The surface our binder covers is mostly helical, with exposed hydrophobic side chains across the middle and polar and charged ones around the rim. It belongs to an alpha-macroglobulin-like TED domain-containing protein from Tetrapoda. Every structure and binding effect you will meet here is inferred by computation, and none has been observed in an experiment.

Here is the target: MMGAALQNIDRLLAMPHGCGEQNMVRFAPNIYIQQYLEKSGQLTPEIRDKAQGFLKSGYQRELKYKHDDGSYSAFGKSDATGNTWLTAFVVKCFGQARPYIFIDQQHIEDALKWLQQHQMESGCFQSVGKLLNNALQV

And here is our starting minibinder, 63 residues long: GDEDYEALIAVLADFVEAAGGDPELREALRKLRRADDPESREKALEGFIDAWQRYLDRIDRRR

The two are predicted to dock like this:
Amino acid sequence: MMGAALQNIDRLLAMPHGCGEQNMVRFAPNIYIQQYLEKSGQLTPEIRDKAQGFLKSGYQRELKYKHDDGSYSAFGKSDATGNTWLTAFVVKCFGQARPYIFIDQQHIEDALKWLQQHQMESGCFQSVGKLLNNALQV
Amino acid sequence: GDEDYEALIAVLADFVEAAGGDPELREALRKLRRADDPESREKALEGFIDAWQRYLDRIDRRR
């Protein structure tokens, strides 16, 4: 039964497309399903190549939604500012994708710098301060 | 086996998180967790795949 269901699991893989948010929602499953199939000994070359091709395409597409300050938003520079949730999601996904495709580290660094600055500028200093204090105490 | 099934559920929970906790996806995940035999697990997985496709269609209609 799980063998038959596994024949359909690649239906969870999709070519990333759409705006910056839609693209990343389709990007992430290509990492997750590939990791699962690797660990369970069920990854085939066909699924691996499909997932990595989708990751490569999604990575290049998401860069279209990057702002000059390193942040990302649903419509890129057409939006007035970057979006904190999307920028954090991009950082997480690009970091997780590095074992599978080439990711220019500068994009991750740019986004992290923006996130640090915007948590401070948005009036979330208490939240940023708590995180920094916790890291120093541990 | 059951270990593989639990690992799959954990992966699909990440899909639901990426979707912002979409209610239909949460329900499909709940059905996966309740399924306890091969036939019900296969049906629940197909249901999740279909729900995922519907979710993707919904976000395509947003902006």

The binder lays its first and third helices on that surface. Helix 1 runs across the target's Y36, Y32 and P29. Helix 3 passes over the target's A5, L12 and V25, and makes salt bridges from binder D50 to target R11 and from binder D60 to target R26. All edits are to the binder. We compare each design with the best so far, which I'll call the reference, beginning with this starting sequence.

Our first design combines A7V, E39R, L45Y and D60E. In helix 1, A7 rests against the target's Y36. In helix 3, E39 has no stable partner, L45 sits on the target's A5, and D60 pairs with its R26. From what the model says, this combination likely diminishes binding, so the reference stays. The variant cannot be placed on the target with confidence. Tyrosine may be too bulky at 45, or the longer glutamate may shift the salt bridge, but we cannot single out any one edit.

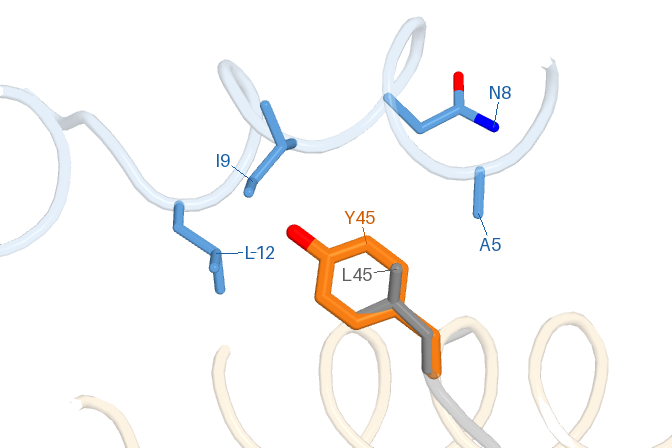
L45Y near target A5, N8, I9 and L12, with the variant laid onto the earlier design's pose; in the close-ups, the old side chain is gray, the new one orange and the target's residues blue. Dashes in these pictures mark polar contacts in a single prediction; the text counts only contacts that most of the models share.

Next we make a single edit, A18V. This helix 1 alanine only grazes the target's V25 and F89. The predicted outcome for binding is an improvement, and A18V goes into the reference. Valine now packs against both of those residues and against target Y32. Its extra methyl groups probably fill hydrophobic space that alanine leaves empty, burying more nonpolar surface.

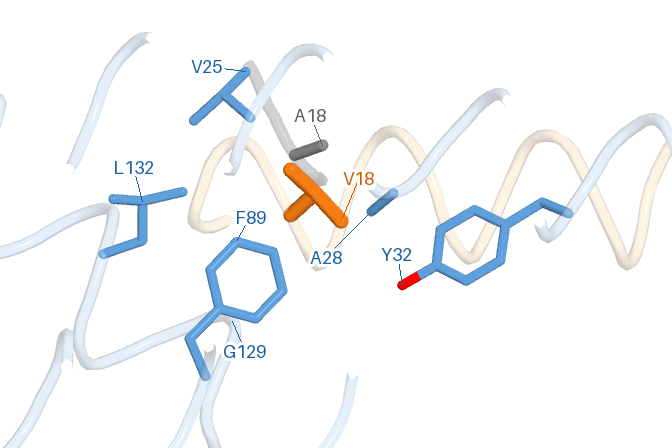
A18V among target V25, A28, Y32, F89, G129 and L132.

Now take A7K, L8A, F15M and W52Y together. A7 and L8 both lean on the target's Y36. F15 covers the target's L12, P29, Y32 and I33, while W52, from helix 3, covers L12, V25 and P29. These edits are predicted to destabilize the complex, and we leave them behind. K7 and A8 still reach Y36, but M15 loses I33 and Y52 loses V25. Binder Y55 settles onto V25, and binder D4 gives up its backbone hydrogen bond to Y36. Trimming several large hydrophobic side chains at once may thin the packing too much, though we can't divide up the blame.

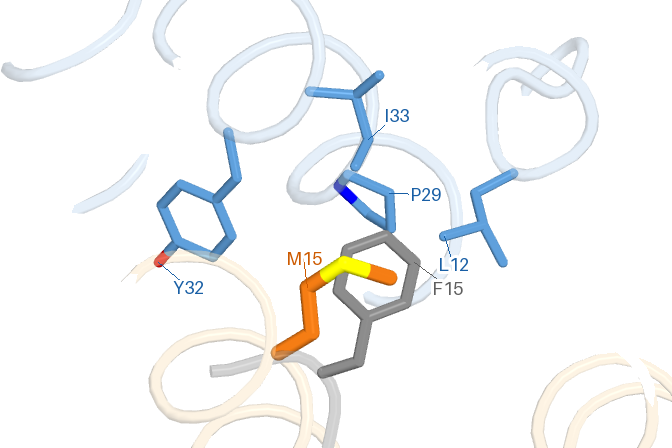
F15M, with target L12, P29, Y32 and I33.

Let's stay at position 15 and try F15P alone, replacing the ring that lies over the target's L12, P29, Y32 and I33. The model suggests that this greatly diminishes binding, and phenylalanine stays. No reliable bound arrangement emerges. Proline has no backbone NH to donate a helical hydrogen bond, so it probably distorts helix 1 just where that helix meets the hydrophobic patch.

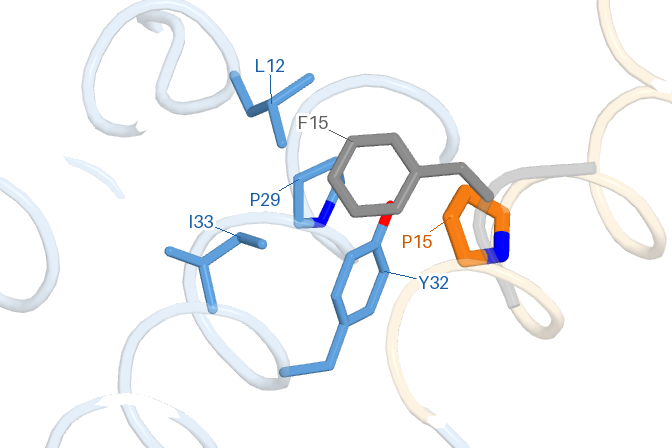
F15P beside target L12, P29, Y32 and I33.

We move to helix 3 for E46D, at a glutamate with no consistent contact on the target. The expected outcome for binding is an improvement, so E46D joins A18V in the reference. The aspartate lightly brushes the target's A5 and N8, and binder E42 now packs on A5. The charge is the same, and the side chain is one methylene shorter. Perhaps that lets this stretch of helix sit more comfortably, but such faint contacts don't fully explain the gain.

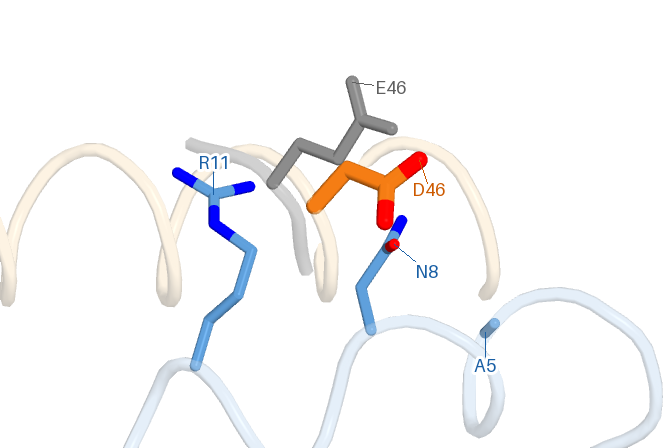
E46D near target A5, N8 and R11.

What about reversing a charge, with D4K? D4, near the start of helix 1, makes a hydrogen bond through its backbone to the target's Y36. The predicted complex is about as stable as before, and we keep the reference. Lysine preserves the hydrogen bond and adds some packing on target S40. A bond made by the backbone can survive a change of side chain, which may be why this position accepts either charge.

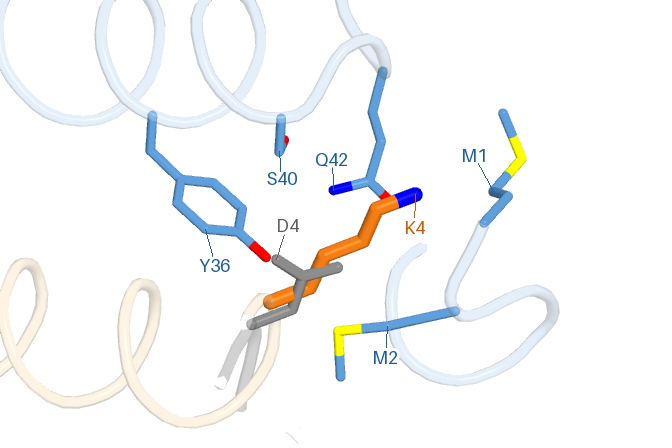
D4K, with target M1, M2, Y36, S40 and Q42.

Then comes E42V, at the helix 3 glutamate that rests on the target's A5. From what the model says, this likely has little or no effect on binding, and it isn't carried forward. Valine touches the same alanine. Presumably the carbons of either side chain can supply this modest contact, and the charge contributes little.

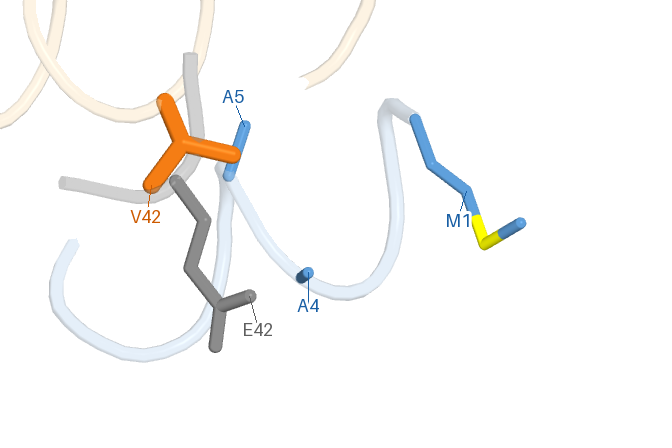
E42V near target M1, A4 and A5.

Farther along helix 3 we make Y55L. In the reference, this tyrosine only just reaches the target's V25. The computed outcome for binding is a steep decline, so tyrosine remains. Leucine finds no lasting contact with the target. Losing so light a touch hardly accounts for so large a drop. The aromatic ring may help hold this end of the binder in position, in a way the contacts don't reveal.

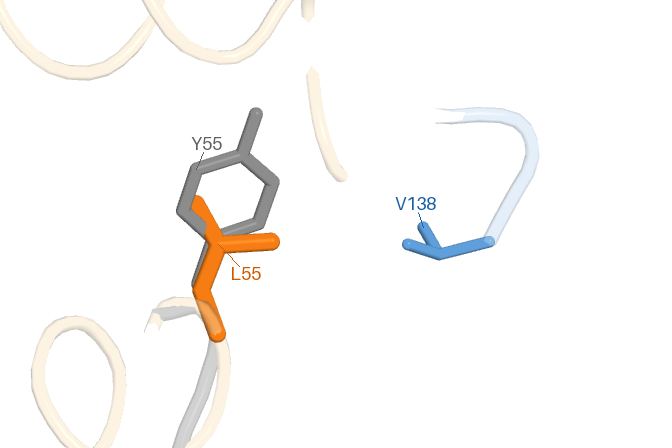
Y55L, with the old binder laid onto the new pose and target V138 drawn.

One helical turn later is I59L. The backbone of I59 makes a hydrogen bond to the target's Q22. This edit is predicted to leave the complex essentially unchanged in stability, and the reference holds. Leucine keeps that bond and packs on target Q22 and V25, while binder L56 loses a backbone hydrogen bond to target R26. The two side chains are the same size, and the small gains and losses may simply cancel.

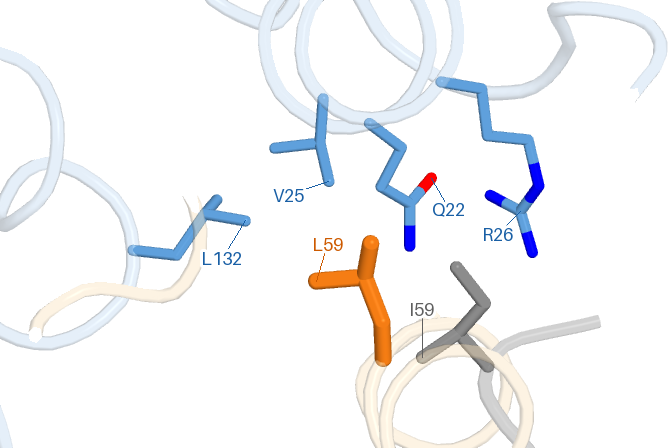
I59L, with target Q22, V25, R26 and L132.

At the same position we try I59V, again starting from isoleucine and its backbone bond to the target's Q22. According to the model, this likely weakens binding, so we keep isoleucine. Valine retains the bond and touches Q22, but doesn't reach V25 as leucine does. Taken together, the two designs suggest that position 59 needs some bulk, and that one carbon fewer is too little.

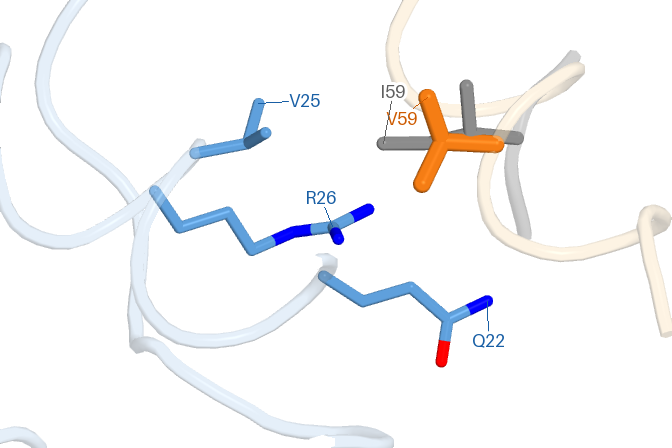
I59V beside target Q22, V25 and R26.

Next door, we make D60Y. In the reference, D60 forms a salt bridge with the target's R26 and a hydrogen bond with its H17. The predicted outcome for binding is a large decline, and the aspartate stays. Tyrosine lies against H17, but both polar interactions are gone. A neutral ring cannot balance arginine's positive charge, so the lost salt bridge is the likely cost.

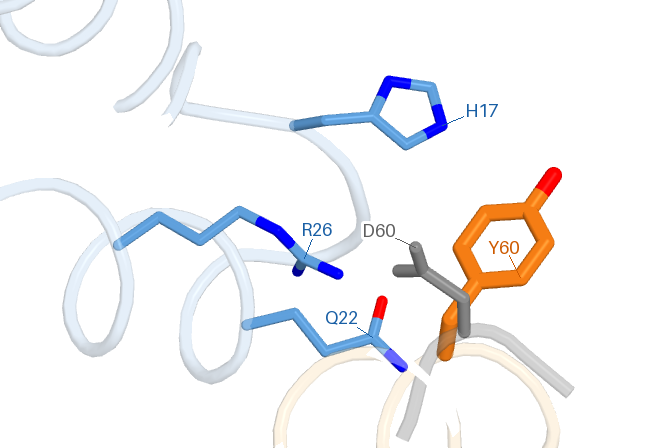
D60Y, with target H17, Q22 and R26.

Now consider L56F. This helix 3 leucine packs on that same target R26 and hydrogen bonds to it through the backbone. The edit is expected to destabilize the complex severely, and we don't keep it. Phenylalanine still touches R26 and also reaches target A14, but the hydrogen bond disappears. Notice what happens elsewhere: binder W52 comes off the target's V25, and binder E42 comes off A5. The larger, stiffer side chain may be levering helix 3 out of place.

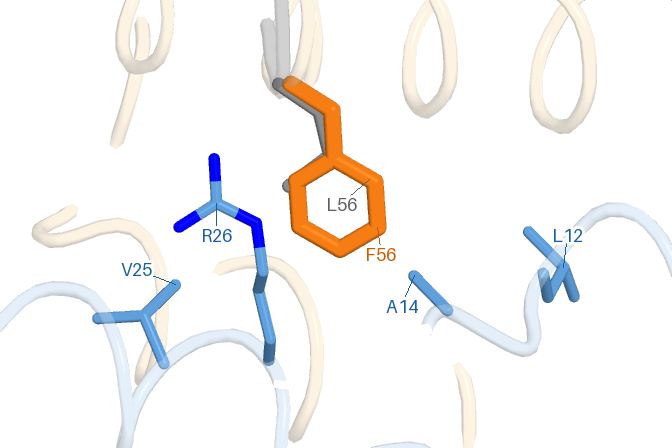
L56F among target L12, A14, V25 and R26.

The next design brings together D4E, A7E, L45D and Y55T. D4 and A7 both contact the target's Y36, L45 lies on its A5, and Y55 grazes its V25. From what the model says, this set likely diminishes binding by a wide margin, and the reference is unchanged. There is no trustworthy pose to inspect. Putting carboxylates at the nonpolar contacts of positions 7 and 45 could be costly, since charges resist burial, and position 55 again loses its ring. Any of these might contribute.

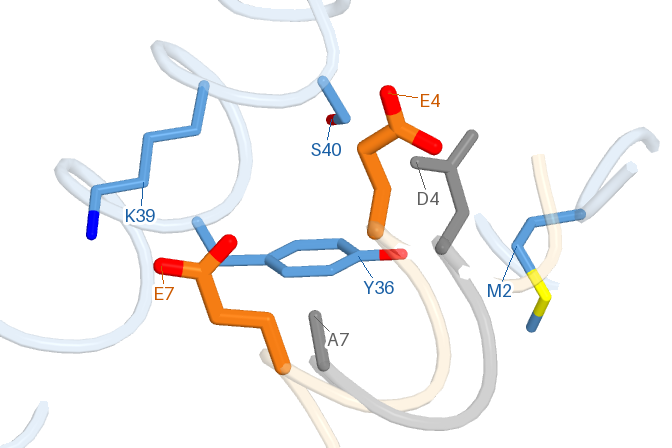
D4E and A7E near target M2, Y36, K39 and S40, with the variant laid onto the earlier design's pose.

We return to helix 1 with F15L, where phenylalanine still spans the target's L12, P29, Y32 and I33. The modelled outcome for binding is an improvement, and F15L enters the reference. Yet leucine touches less, keeping only P29 and Y32. Binder V18 also loses target Y32, and the hydrogen bonds from binder L56 to R26 and from binder D60 to H17 drop away. So the contacts don't explain this result. Leucine is a good helix former, quite unlike proline, and it may fit here with less strain than the ring.

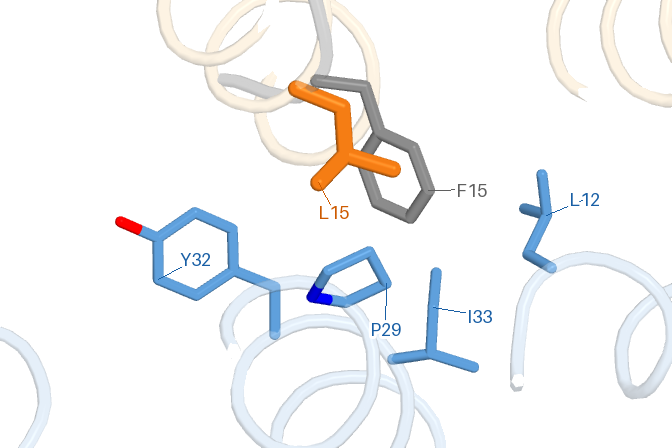
F15L, with target L12, P29, Y32 and I33.

Back in helix 3, we try Y55W. In the current reference, the tyrosine packs on the target's V25. The prediction leaves the stability of the complex about where it was, so the reference stands. Tryptophan keeps V25, reaches target G129 and forms a hydrogen bond with target N133, but binder W52 and I59 both lose their hold on V25. This looks like an even trade. It also fits a preference for an aromatic at 55, since tryptophan can stand in for tyrosine where leucine cannot.

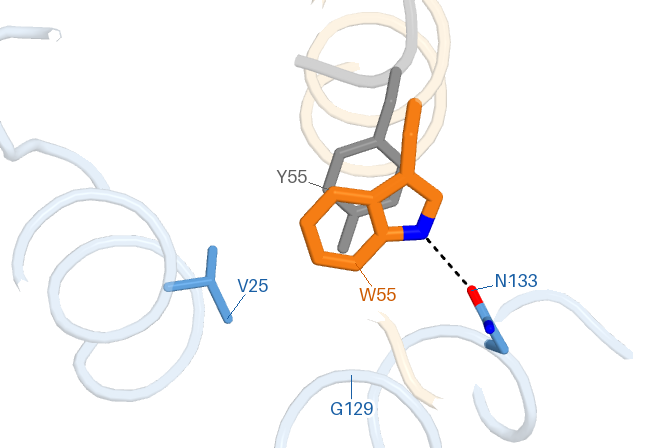
Y55W, with target V25, G129 and N133.

Now we combine A7L, V11A, Y55W and I59F. In helix 1, A7 touches the target's Y36, and V11 touches Y32 and Y36. In helix 3, Y55 and I59 both pack on the target's V25, and I59 has its backbone bond to Q22. The model says this combination likely enhances binding, and all four edits pass into the reference.

L7 now extends over the target's Y36, K39 and S40, while A11 keeps only Y32. W55 stays on V25, and F59 spreads across E21, Q22 and V25 without the backbone bond. Elsewhere, binder D60 gains a hydrogen bond to Q22, binder L8 reaches target I9, and binder D4 trades its bond to Y36 for packing on S40. Binder Y5 and E42 lose their contacts with M2 and A5, respectively. Broader packing at both ends of the interface is a plausible reason for the gain. Y55W made little difference alone, and none of the other edits is isolated, so the credit belongs to the group.

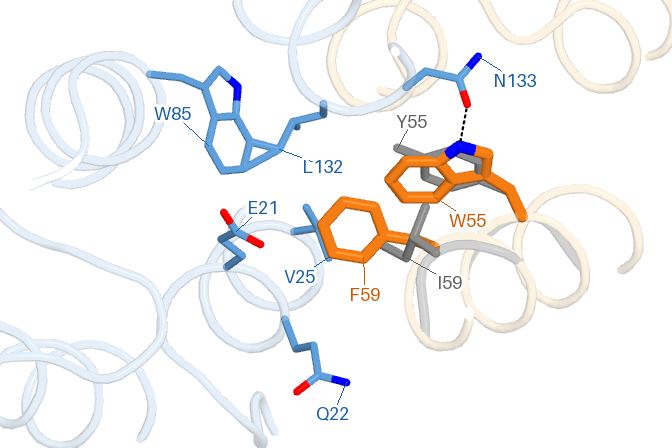
I59F and Y55W, with the old binder laid onto the new pose and target E21, Q22, V25, W85, L132 and N133 drawn.

From there we make L56Y, at the leucine packed against the target's R26. The predicted outcome for binding is a sharp decline, and leucine is retained. Tyrosine packs on V25 and R26 and even hydrogen bonds to the arginine, but binder L8 loses target I9 and binder D60 no longer packs on Q22. As with phenylalanine, local gains come with losses far from the edit, suggesting that a ring at 56 disturbs the seating of the whole binder.

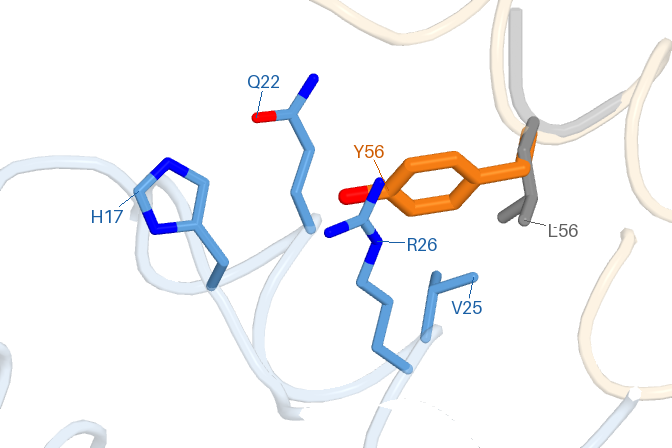
L56Y among target H17, Q22, V25 and R26.

The best design overall is therefore the one carrying A7L, V11A, F15L, A18V, E46D, Y55W and I59F. It is predicted to bind far better than the starting design, and its interface is modelled with confidence.

Here is its sequence: GDEDYELLIAALADLVEVAGGDPELREALRKLRRADDPESREKALDGFIDAWQRWLDRFDRRR

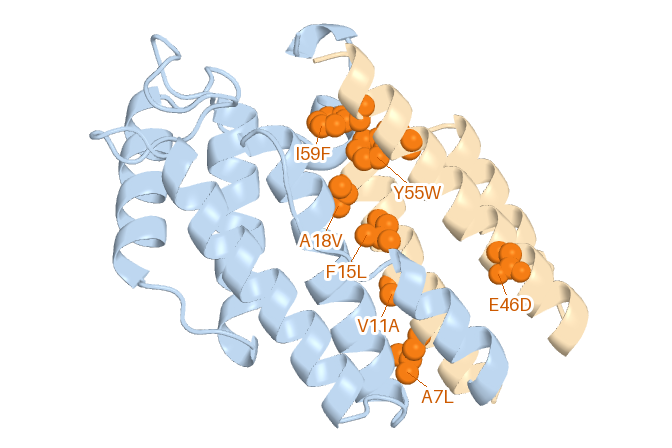
The whole final complex, with the target pale blue, the binder pale orange and the side chains that differ from the start shown as orange spheres.

So what does this target want from a binder? The predictions favor a well-fitted hydrophobic center. On helix 1, that means leucine at 15, over the target's L12, P29 and Y32, and valine at 18, against V25 and F89. On helix 3, they favor leucine at 56, an aromatic at 55, and something at least as large as isoleucine at 59. Leucine at 7, alanine at 11 and phenylalanine at 59 are favored as a group, alongside tryptophan at 55. Binder L8, L45, I49 and W52 complete the modelled packing, though none is tested alone.

Around the rim, the predictions favor aspartate at 60, paired with the target's R26, and aspartate at 46, which ends up hydrogen bonded to N8. The final model also pairs binder D50 with target R11 and binder R63 with target E21, though neither binder residue is varied. Positions 4 and 42 look tolerant. The things to avoid, on these predictions, are proline at 15, leucine at 55, an aromatic ring at 56, valine at 59, and giving up the salt bridge at 60.